# Nanobody variants against a TatD family hydrolase: side chains and contacts

Target, a bacterial TatD family hydrolase (possibly one domain of it): MERVLELADEYEQLYATIGWHPTEAGTYTDEVEAYLLEKLKHPKVVALGEIGLDYHWMTAPKEVQELVFRRQIQLSKDLNLPFVVHTRDALEDTYEIIK

Starting binder, a 122-residue nanobody: QVQLQESGGGLVQAGGSLRLSCAVSGSGFHIANADWYRQAPGKQRELVASLYPLDYTNYADSVKGRFTITRDNAKNTVYLQMNSLKPEDTAVYYCHALLIPKEDPGDSYPYWGQGTQVTVSS

Structure prediction before any mutation:
């Protein structure tokens, strides 16, 4: 995360997306969310992403992935940032959460 | 260096209670999620309880309603409260945790504790 922001600071034409991927949902603590919220305020961050659901790898239970996805959608709304969706084998649940 | 240290095991009579602790030594990491496993003599190690972020928990059927996994972020510690203990709960209990750096979180690192013995007498 820090390396991407360092590059965006160094090069005028580079911008970043920052997010917590659904394959990492099992590590999305309140502490991680606070860190993410801070980094999303960086002026070169243009979107929250990639976020969503991945039922193919299922590295965390579906319920945890859905909680994390909803939490990051809320961050997007709070910061008035677009978000970039990752979905794999989870299209219907992804649609129901986004709609 | 970072280590997980279990404590709280011991000998207890059937029907009794114990609380196991799993503490992260050192600084610079927090617990992202944690599991308790147990292994009885001659048996395969089995998952007992899991604590995921945002307070999502899961339990093996054999311990549901009797065991509770919790965390204390200020102490960087995970607990397993074991109530209504039975002789079949006798095992070495292992803590397993994914640790995340407090600075620049992105990768997680798996660690195992050395185990703590729980013995339940009839």

Numbering is sequential along each chain, not an antibody scheme. No assay stands behind any of this: the structures and the effects on binding are all model predictions.

The target site combines helix residues (D30, E31, V32, Y35, E63, V64, L67, V68 and R71) with loop residues (M1, W20, P61 and the stretch E24 to T29). It has greasy patches, several acids and one notable base, R71.

In the starting pose, the binder's CDR1 put H30, A32 and N33 against the target's 26–31 region. CDR2 laid Y52 and Y56 near P61 and V64, P53 over the G26–T29 loop, and L54 against L67, V68 and R71. In CDR3, I100 touched T27 and V32, while D104 and P105 met Y35. Framework N73 hydrogen-bonded to E31.

Below, "the template" is the best design so far, and each variant is compared with it.

## A32→K/Y52→W

Both substitutions were in the binder's CDR loops. A32 packed on target T27, and Y52 packed on P61 and V64.

I'd call A32→K/Y52→W a clear loser for binding the target, going by the predictions, so the template stayed as it was. The model couldn't settle on a placement for this variant, which leaves no new contacts to read. One possible reason is that lysine put a long, charged chain where a small alanine had sat against T27. The pair wasn't separated, so tryptophan may share the blame.

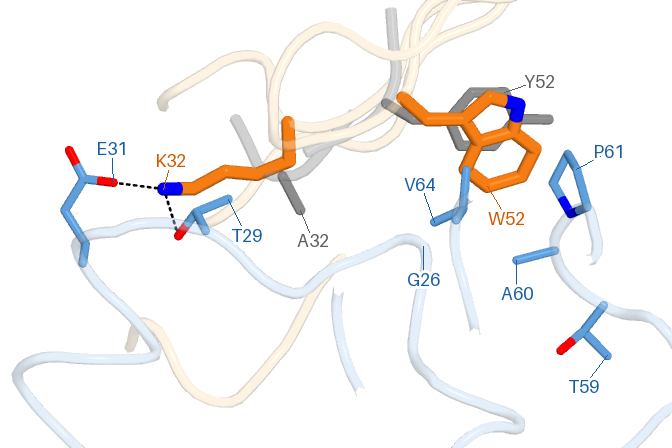
Close-up of A32→K and Y52→W near target residues G26, T29, E31, P61 and V64, with the old side chains in gray, the new ones in orange and the target's residues in blue. Here and below, any dashes link polar atoms that lie close in one sampled model; the discussion ignores those that don't recur across predictions.

## Y52→S/D104→Q/P105→W

Y52 again started on P61 and V64. D104, in CDR3, packed on target E2, hydrogen-bonded to its backbone and to Y35, and also sat close to E2's like charge. P105 packed on Y35.

The binder bearing Y52→S/D104→Q/P105→W was predicted to engage the target far less tightly than the template did, and none of the three was kept. No reliable pose came out, so the new contacts are unknown. Serine is much smaller than tyrosine and has no ring, so it probably couldn't cover P61 and V64, though the other two changes can't be cleared.

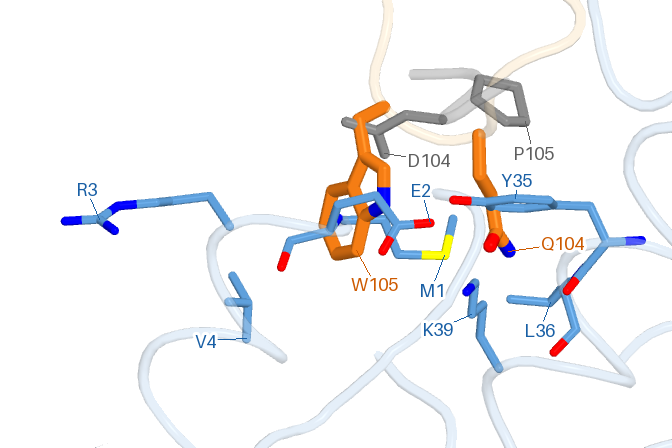
Close-up of D104→Q and P105→W, laid onto the earlier design's pose, near target residues M1, E2, Y35 and K39.

## Y52→R/D104→G

This variant replaced the same Y52, on P61 and V64, and the same D104, with its contacts to E2 and Y35.

For the Y52→R/D104→G variant, we'd expect binding to be far weaker than the template's, and the template was unchanged. Again the predicted complex was too uncertain to give contacts. Glycine has no side chain with which to replace aspartate's contacts, which may have contributed. Arginine at 52 is an equally open suspect.

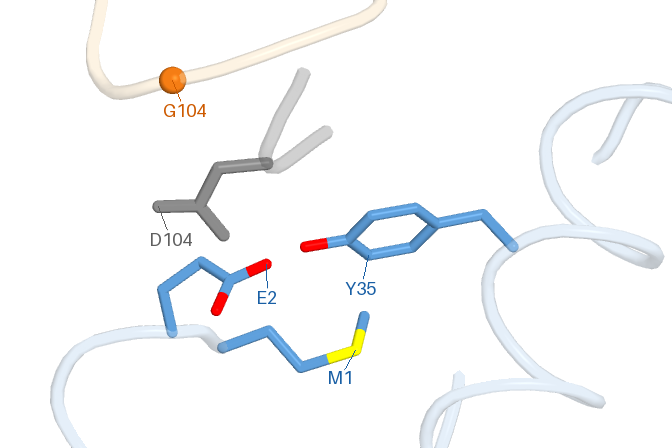
Close-up of D104→G, laid onto the earlier design's pose, near target residues M1, E2 and Y35.

## I100→L/G106→Y

Both positions are in CDR3. I100 packed on target T27 and V32, while G106 made only marginal contact with W20.

Carrying I100→L/G106→Y, the binder was predicted to be improved in binding relative to the template, so both substitutions were carried forward. L100 kept T27 but lost V32, which P105 now covered. Y106 packed on W20. There were losses too: L54 no longer packed on V68, and the hydrogen bonds from N73 to E31 and from D104 to E2's backbone were gone. The likeliest gain is the aromatic surface tyrosine offered W20, but the two changes came together.

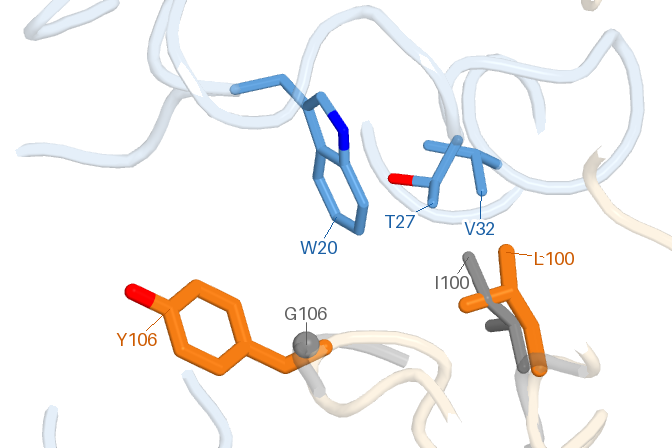
Close-up of I100→L and G106→Y near target residues W20, T27 and V32.

## A32→V/Y106→N/S108→T

A32 packed on target T27, the newly installed Y106 packed on W20, and S108 only grazed T27.

Introducing A32→V/Y106→N/S108→T into the binder was predicted to lower its affinity for the target by a large margin, so the template kept A32, Y106 and S108. The model gave no dependable pose. Asparagine has no aromatic ring to set against W20, a plausible part of the problem, but the trial can't apportion the loss.

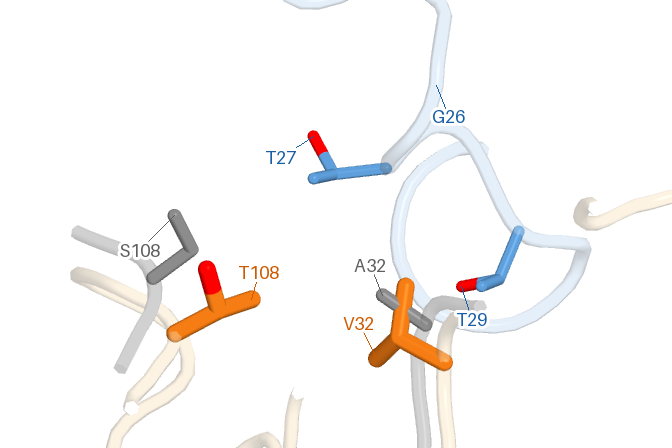
Close-up of A32→V and S108→T near target residues G26, T27 and T29.

## Y52→W/P53→T

These neighbors are in CDR2. Y52 packed on target P61 and V64, and P53 packed on G26, T27, Y28 and T29.

I'd call Y52→W/P53→T a loser for binding the target, as predicted, though not by the wide margins seen earlier. Neither was kept. This time the pose was readable. W52 held P61 and V64 and added G26 and A60. T53 packed on G26 and Y28 and hydrogen-bonded to the backbone of Y28 and T29, while L54 packed on V68 again. On paper that's a respectable set of contacts, and it doesn't explain the drop.

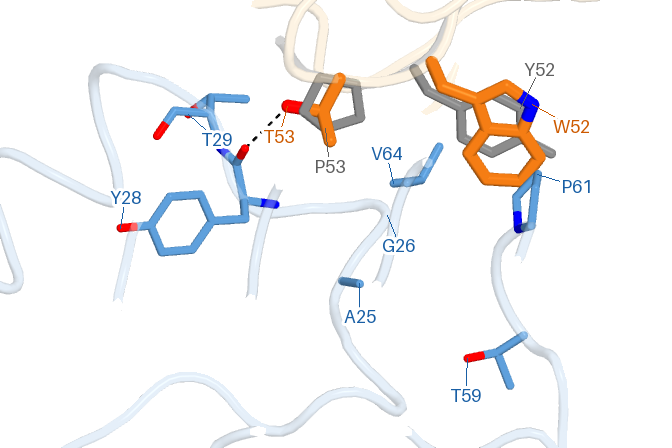
Close-up of Y52→W and P53→T near target residues G26, Y28, T29, P61 and V64.

## P53→T/D104→S/S108→D

P53 lay across the target's G26–T29 loop. D104 packed on E2 and hydrogen-bonded to Y35, and S108 barely reached T27.

The binder bearing P53→T/D104→S/S108→D was predicted to engage the target far less tightly than the template did, which stayed put. No trustworthy contacts came with it. Aspartate at 108 added a negative charge to a site already rich in target acids, which may have hurt, but three changes at once leave the cause open.

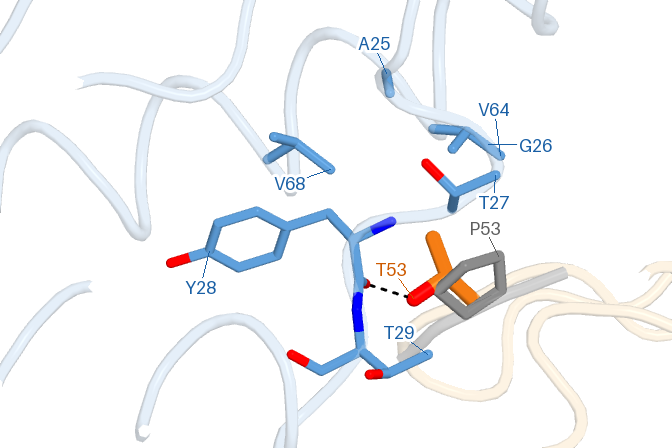
Close-up of P53→T near target residues G26, T27, Y28 and T29.

## D104→N/S108→Q

The same two CDR3 residues were replaced: D104, on target E2 and Y35, and S108, at the edge of T27.

For the D104→N/S108→Q variant, we'd expect binding to be stronger than the template's, and both substitutions were carried forward. N104 gave up most of its contact, just brushing Y35. Q108 packed on T27 and hydrogen-bonded to it, and L98 now packed there too. Glutamine's longer polar chain probably reached T27 where serine fell short, although the contribution of N104 wasn't isolated.

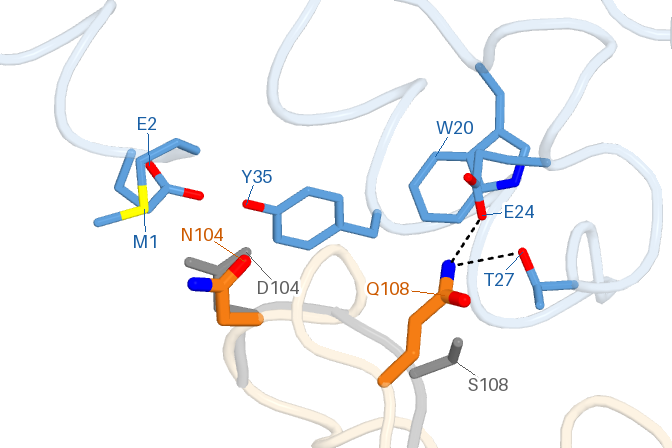
Close-up of D104→N and S108→Q near target residues E2, E24, T27 and Y35.

## L54→E/Y56→L/L98→E

In CDR2, L54 packed on target L67 and R71, while Y56 packed on P61, E63 and V64 and hydrogen-bonded to E63. In CDR3, L98 packed on T27.

Carrying L54→E/Y56→L/L98→E, the binder was predicted to be badly impaired in binding relative to the template, and all three were dropped. E54 did form a salt bridge with R71 and still touched L67, but it sat near the like charge of D30. L56 lost P61 and the hydrogen bond to E63. E98 stayed on T27, Y52 added G26, and P105 lost W20. The salt bridge probably didn't repay the charge clash and the lost contacts.

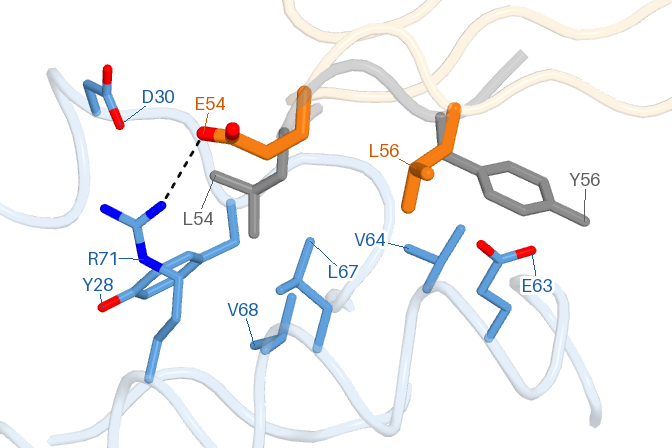
Close-up of L54→E and Y56→L near target residues D30, E63, V64, L67 and R71.

## A32→K/Y52→F/L54→Y

A32 packed on target T27, Y52 on P61 and V64, and L54 on L67 and R71.

Introducing A32→K/Y52→F/L54→Y into the binder was predicted to lower its affinity for the target sharply, so the template kept all three originals. The pose was too unsure to describe. Lysine's length and charge beside T27 are again a reasonable suspicion, but phenylalanine and tyrosine were there as well.

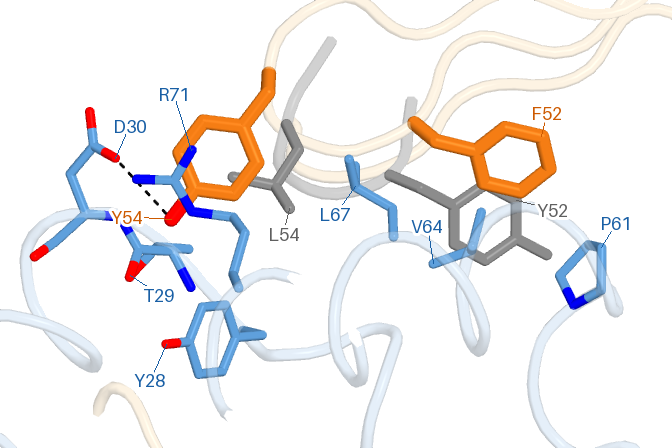
Close-up of Y52→F and L54→Y near target residues Y28, P61, V64, L67 and R71.

## N33→T/L100→R

N33, in CDR1, used its side chain to hydrogen-bond to the backbone of target G26. L100 packed on T27.

I'd call N33→T/L100→R a heavy loser for binding the target on these predictions, and the template didn't change. Without a settled pose, nothing can be said of new contacts. Arginine's charge and bulk may suit leucine's place poorly, and threonine may not have replaced asparagine's hydrogen bond.

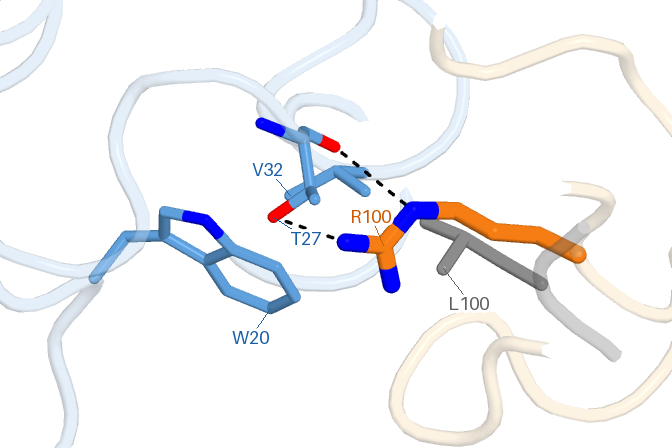
Close-up of L100→R near target residues W20, T27 and V32.

## L54→D/P105→R

L54 packed on target L67 and R71. P105 packed on W20, V32 and Y35.

The binder bearing L54→D/P105→R was predicted to engage the target much less tightly than the template did, and neither change was adopted. The model offered no firm placement. Both substitutions put a charge where a nonpolar side chain had covered largely nonpolar target surface, and that mismatch is the likely trouble.

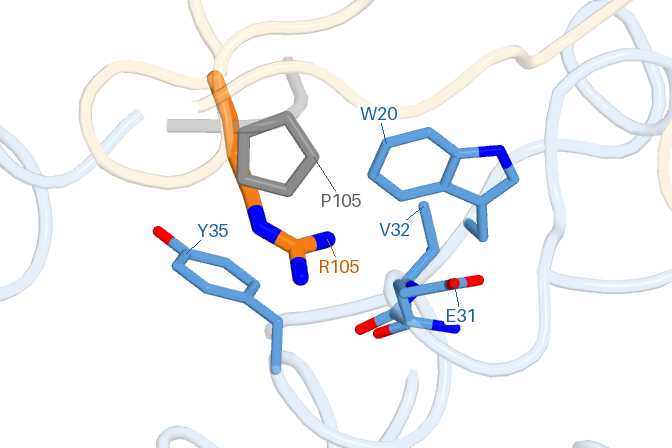
Close-up of P105→R, laid onto the earlier design's pose, near target residues W20, E31, V32 and Y35.

## A32→S/L100→N

Both A32, from CDR1, and L100, from CDR3, packed on target T27.

For the A32→S/L100→N variant, we'd expect binding to be far weaker than the template's, so A32 and L100 remained. The contacts couldn't be resolved. Asparagine is more polar than leucine and probably packs less well, while serine is a milder change whose effect can't be separated.

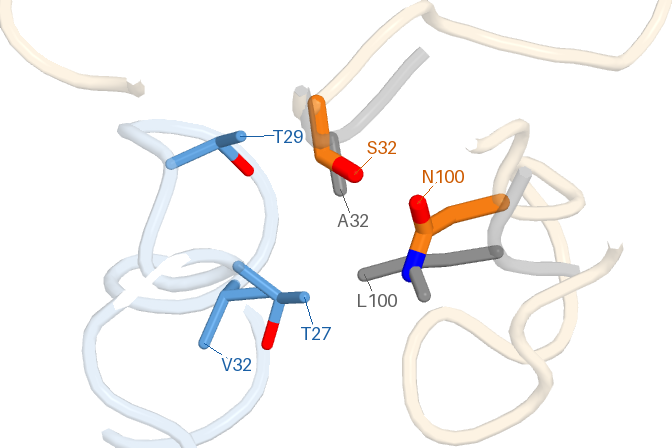
Close-up of A32→S and L100→N near target residues T27, T29 and V32.

## P53→Y/E103→N/P105→T

P53 packed on the target's G26–T29 loop, E103 made slight contact with Y35, and P105 packed on W20, V32 and Y35.

Carrying P53→Y/E103→N/P105→T, the binder was predicted to be severely impaired in binding relative to the template, which was retained. Y53 reached Y28, T29, D30, L67 and R71 and hydrogen-bonded to D30, but lost G26 and T27. N103 and T105 held no lasting contact. H30 lost T29, L54 lost R71, and Y52 gained G26. Tyrosine's bulk may have disturbed its neighbors, on top of the contacts lost at 105.

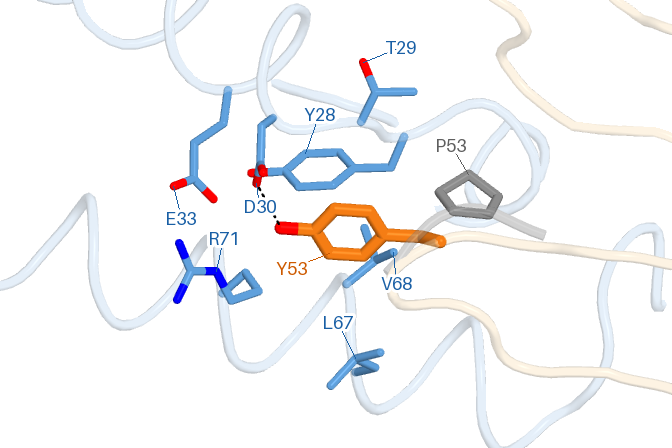
Close-up of P53→Y near target residues Y28, T29, D30, L67 and R71.

## K102→R/P105→L/Y106→H

All three are in CDR3. K102 had no stable contact with the target. P105 packed on W20, V32 and Y35. Y106 packed on M1, W20 and Y35 and hydrogen-bonded to the backbone of G19.

Introducing K102→R/P105→L/Y106→H into the binder was predicted to raise its affinity for the target, and all three were carried forward. R102 packed on E31 and formed a salt bridge with it. L105 kept V32 and Y35, H106 kept only W20, and L54 packed on V68 again. P53 lost T29, Y56 lost its hydrogen bond to E63, and L98 lost T27. The new pairing of opposite charges at E31 is the likeliest benefit, though it wasn't tested alone.

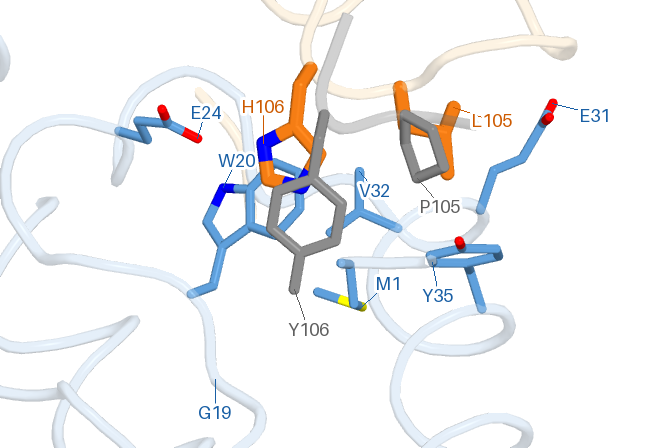
Close-up of P105→L and Y106→H near target residues M1, G19, W20, V32 and Y35.

## L54→I/L105→V

L54 packed on target L67, V68 and R71. L105 packed on V32 and Y35.

I'd call L54→I/L105→V a decided loser for binding the target, again by prediction, and the template stood. I54 kept only L67, while V105 held V32 and Y35 and added W20. P53 regained T29 and Y56 its hydrogen bond to E63, but R102 no longer packed on E31, nor Q108 on T27. Isoleucine's different shape may explain the lost reach at 54, but such a large drop from such mild changes isn't fully accounted for.

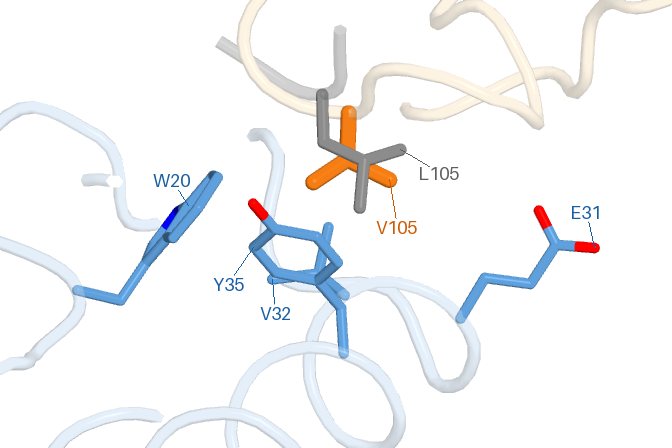
Close-up of L105→V near target residues W20, E31, V32 and Y35.

## The best design and what this target wants

The overall best was the template after K102→R/P105→L/Y106→H. It differs from the start by I100→L, K102→R, D104→N, P105→L, G106→H and S108→Q, all in CDR3, and was predicted to bind far better than the start.

Final binder: QVQLQESGGGLVQAGGSLRLSCAVSGSGFHIANADWYRQAPGKQRELVASLYPLDYTNYADSVKGRFTITRDNAKNTVYLQMNSLKPEDTAVYYCHALLLPRENLHDQYPYWGQGTQVTVSS

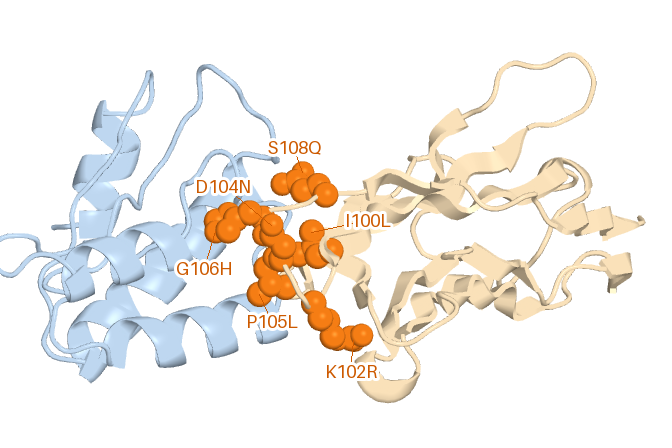
The whole final complex, with the target in pale blue, the binder in pale orange and the side chains that differ from the start as orange spheres.

The predictions favor leaving CDR1 and CDR2 largely alone. They favor a small alanine at 32 against T27, asparagine at 33 for the G26 backbone, tyrosine at 52 over P61 and V64, proline at 53 on the G26–Y28 loop, leucine at 54 on L67, V68 and R71, and tyrosine at 56 by E63 and V64. Every variant that altered one of these was predicted to be worse, but always with a second change, so no single position is proven critical.

CDR3 had room to improve. The predictions favor leucine at 100 on T27, arginine at 102 to pair with E31, leucine at 105 on V32 and Y35, an aromatic side chain at 106 facing W20, and glutamine at 108 reaching T27. Asparagine at 104 came with a gain, but glutamine, glycine and serine there all appeared in losing variants, so removing the aspartate's charge isn't a rule in itself.

As for what to avoid, the predictions disfavor charge at 54 and 100, and acids at 98 and 108, near a target surface that already carries D30, E31 and E24. At 105, tryptophan, arginine, threonine and valine all featured in losing variants, so being nonpolar isn't enough there. A new contact is no guarantee either: E54 gained a salt bridge and W52 gained packing, yet both variants were predicted to bind worse.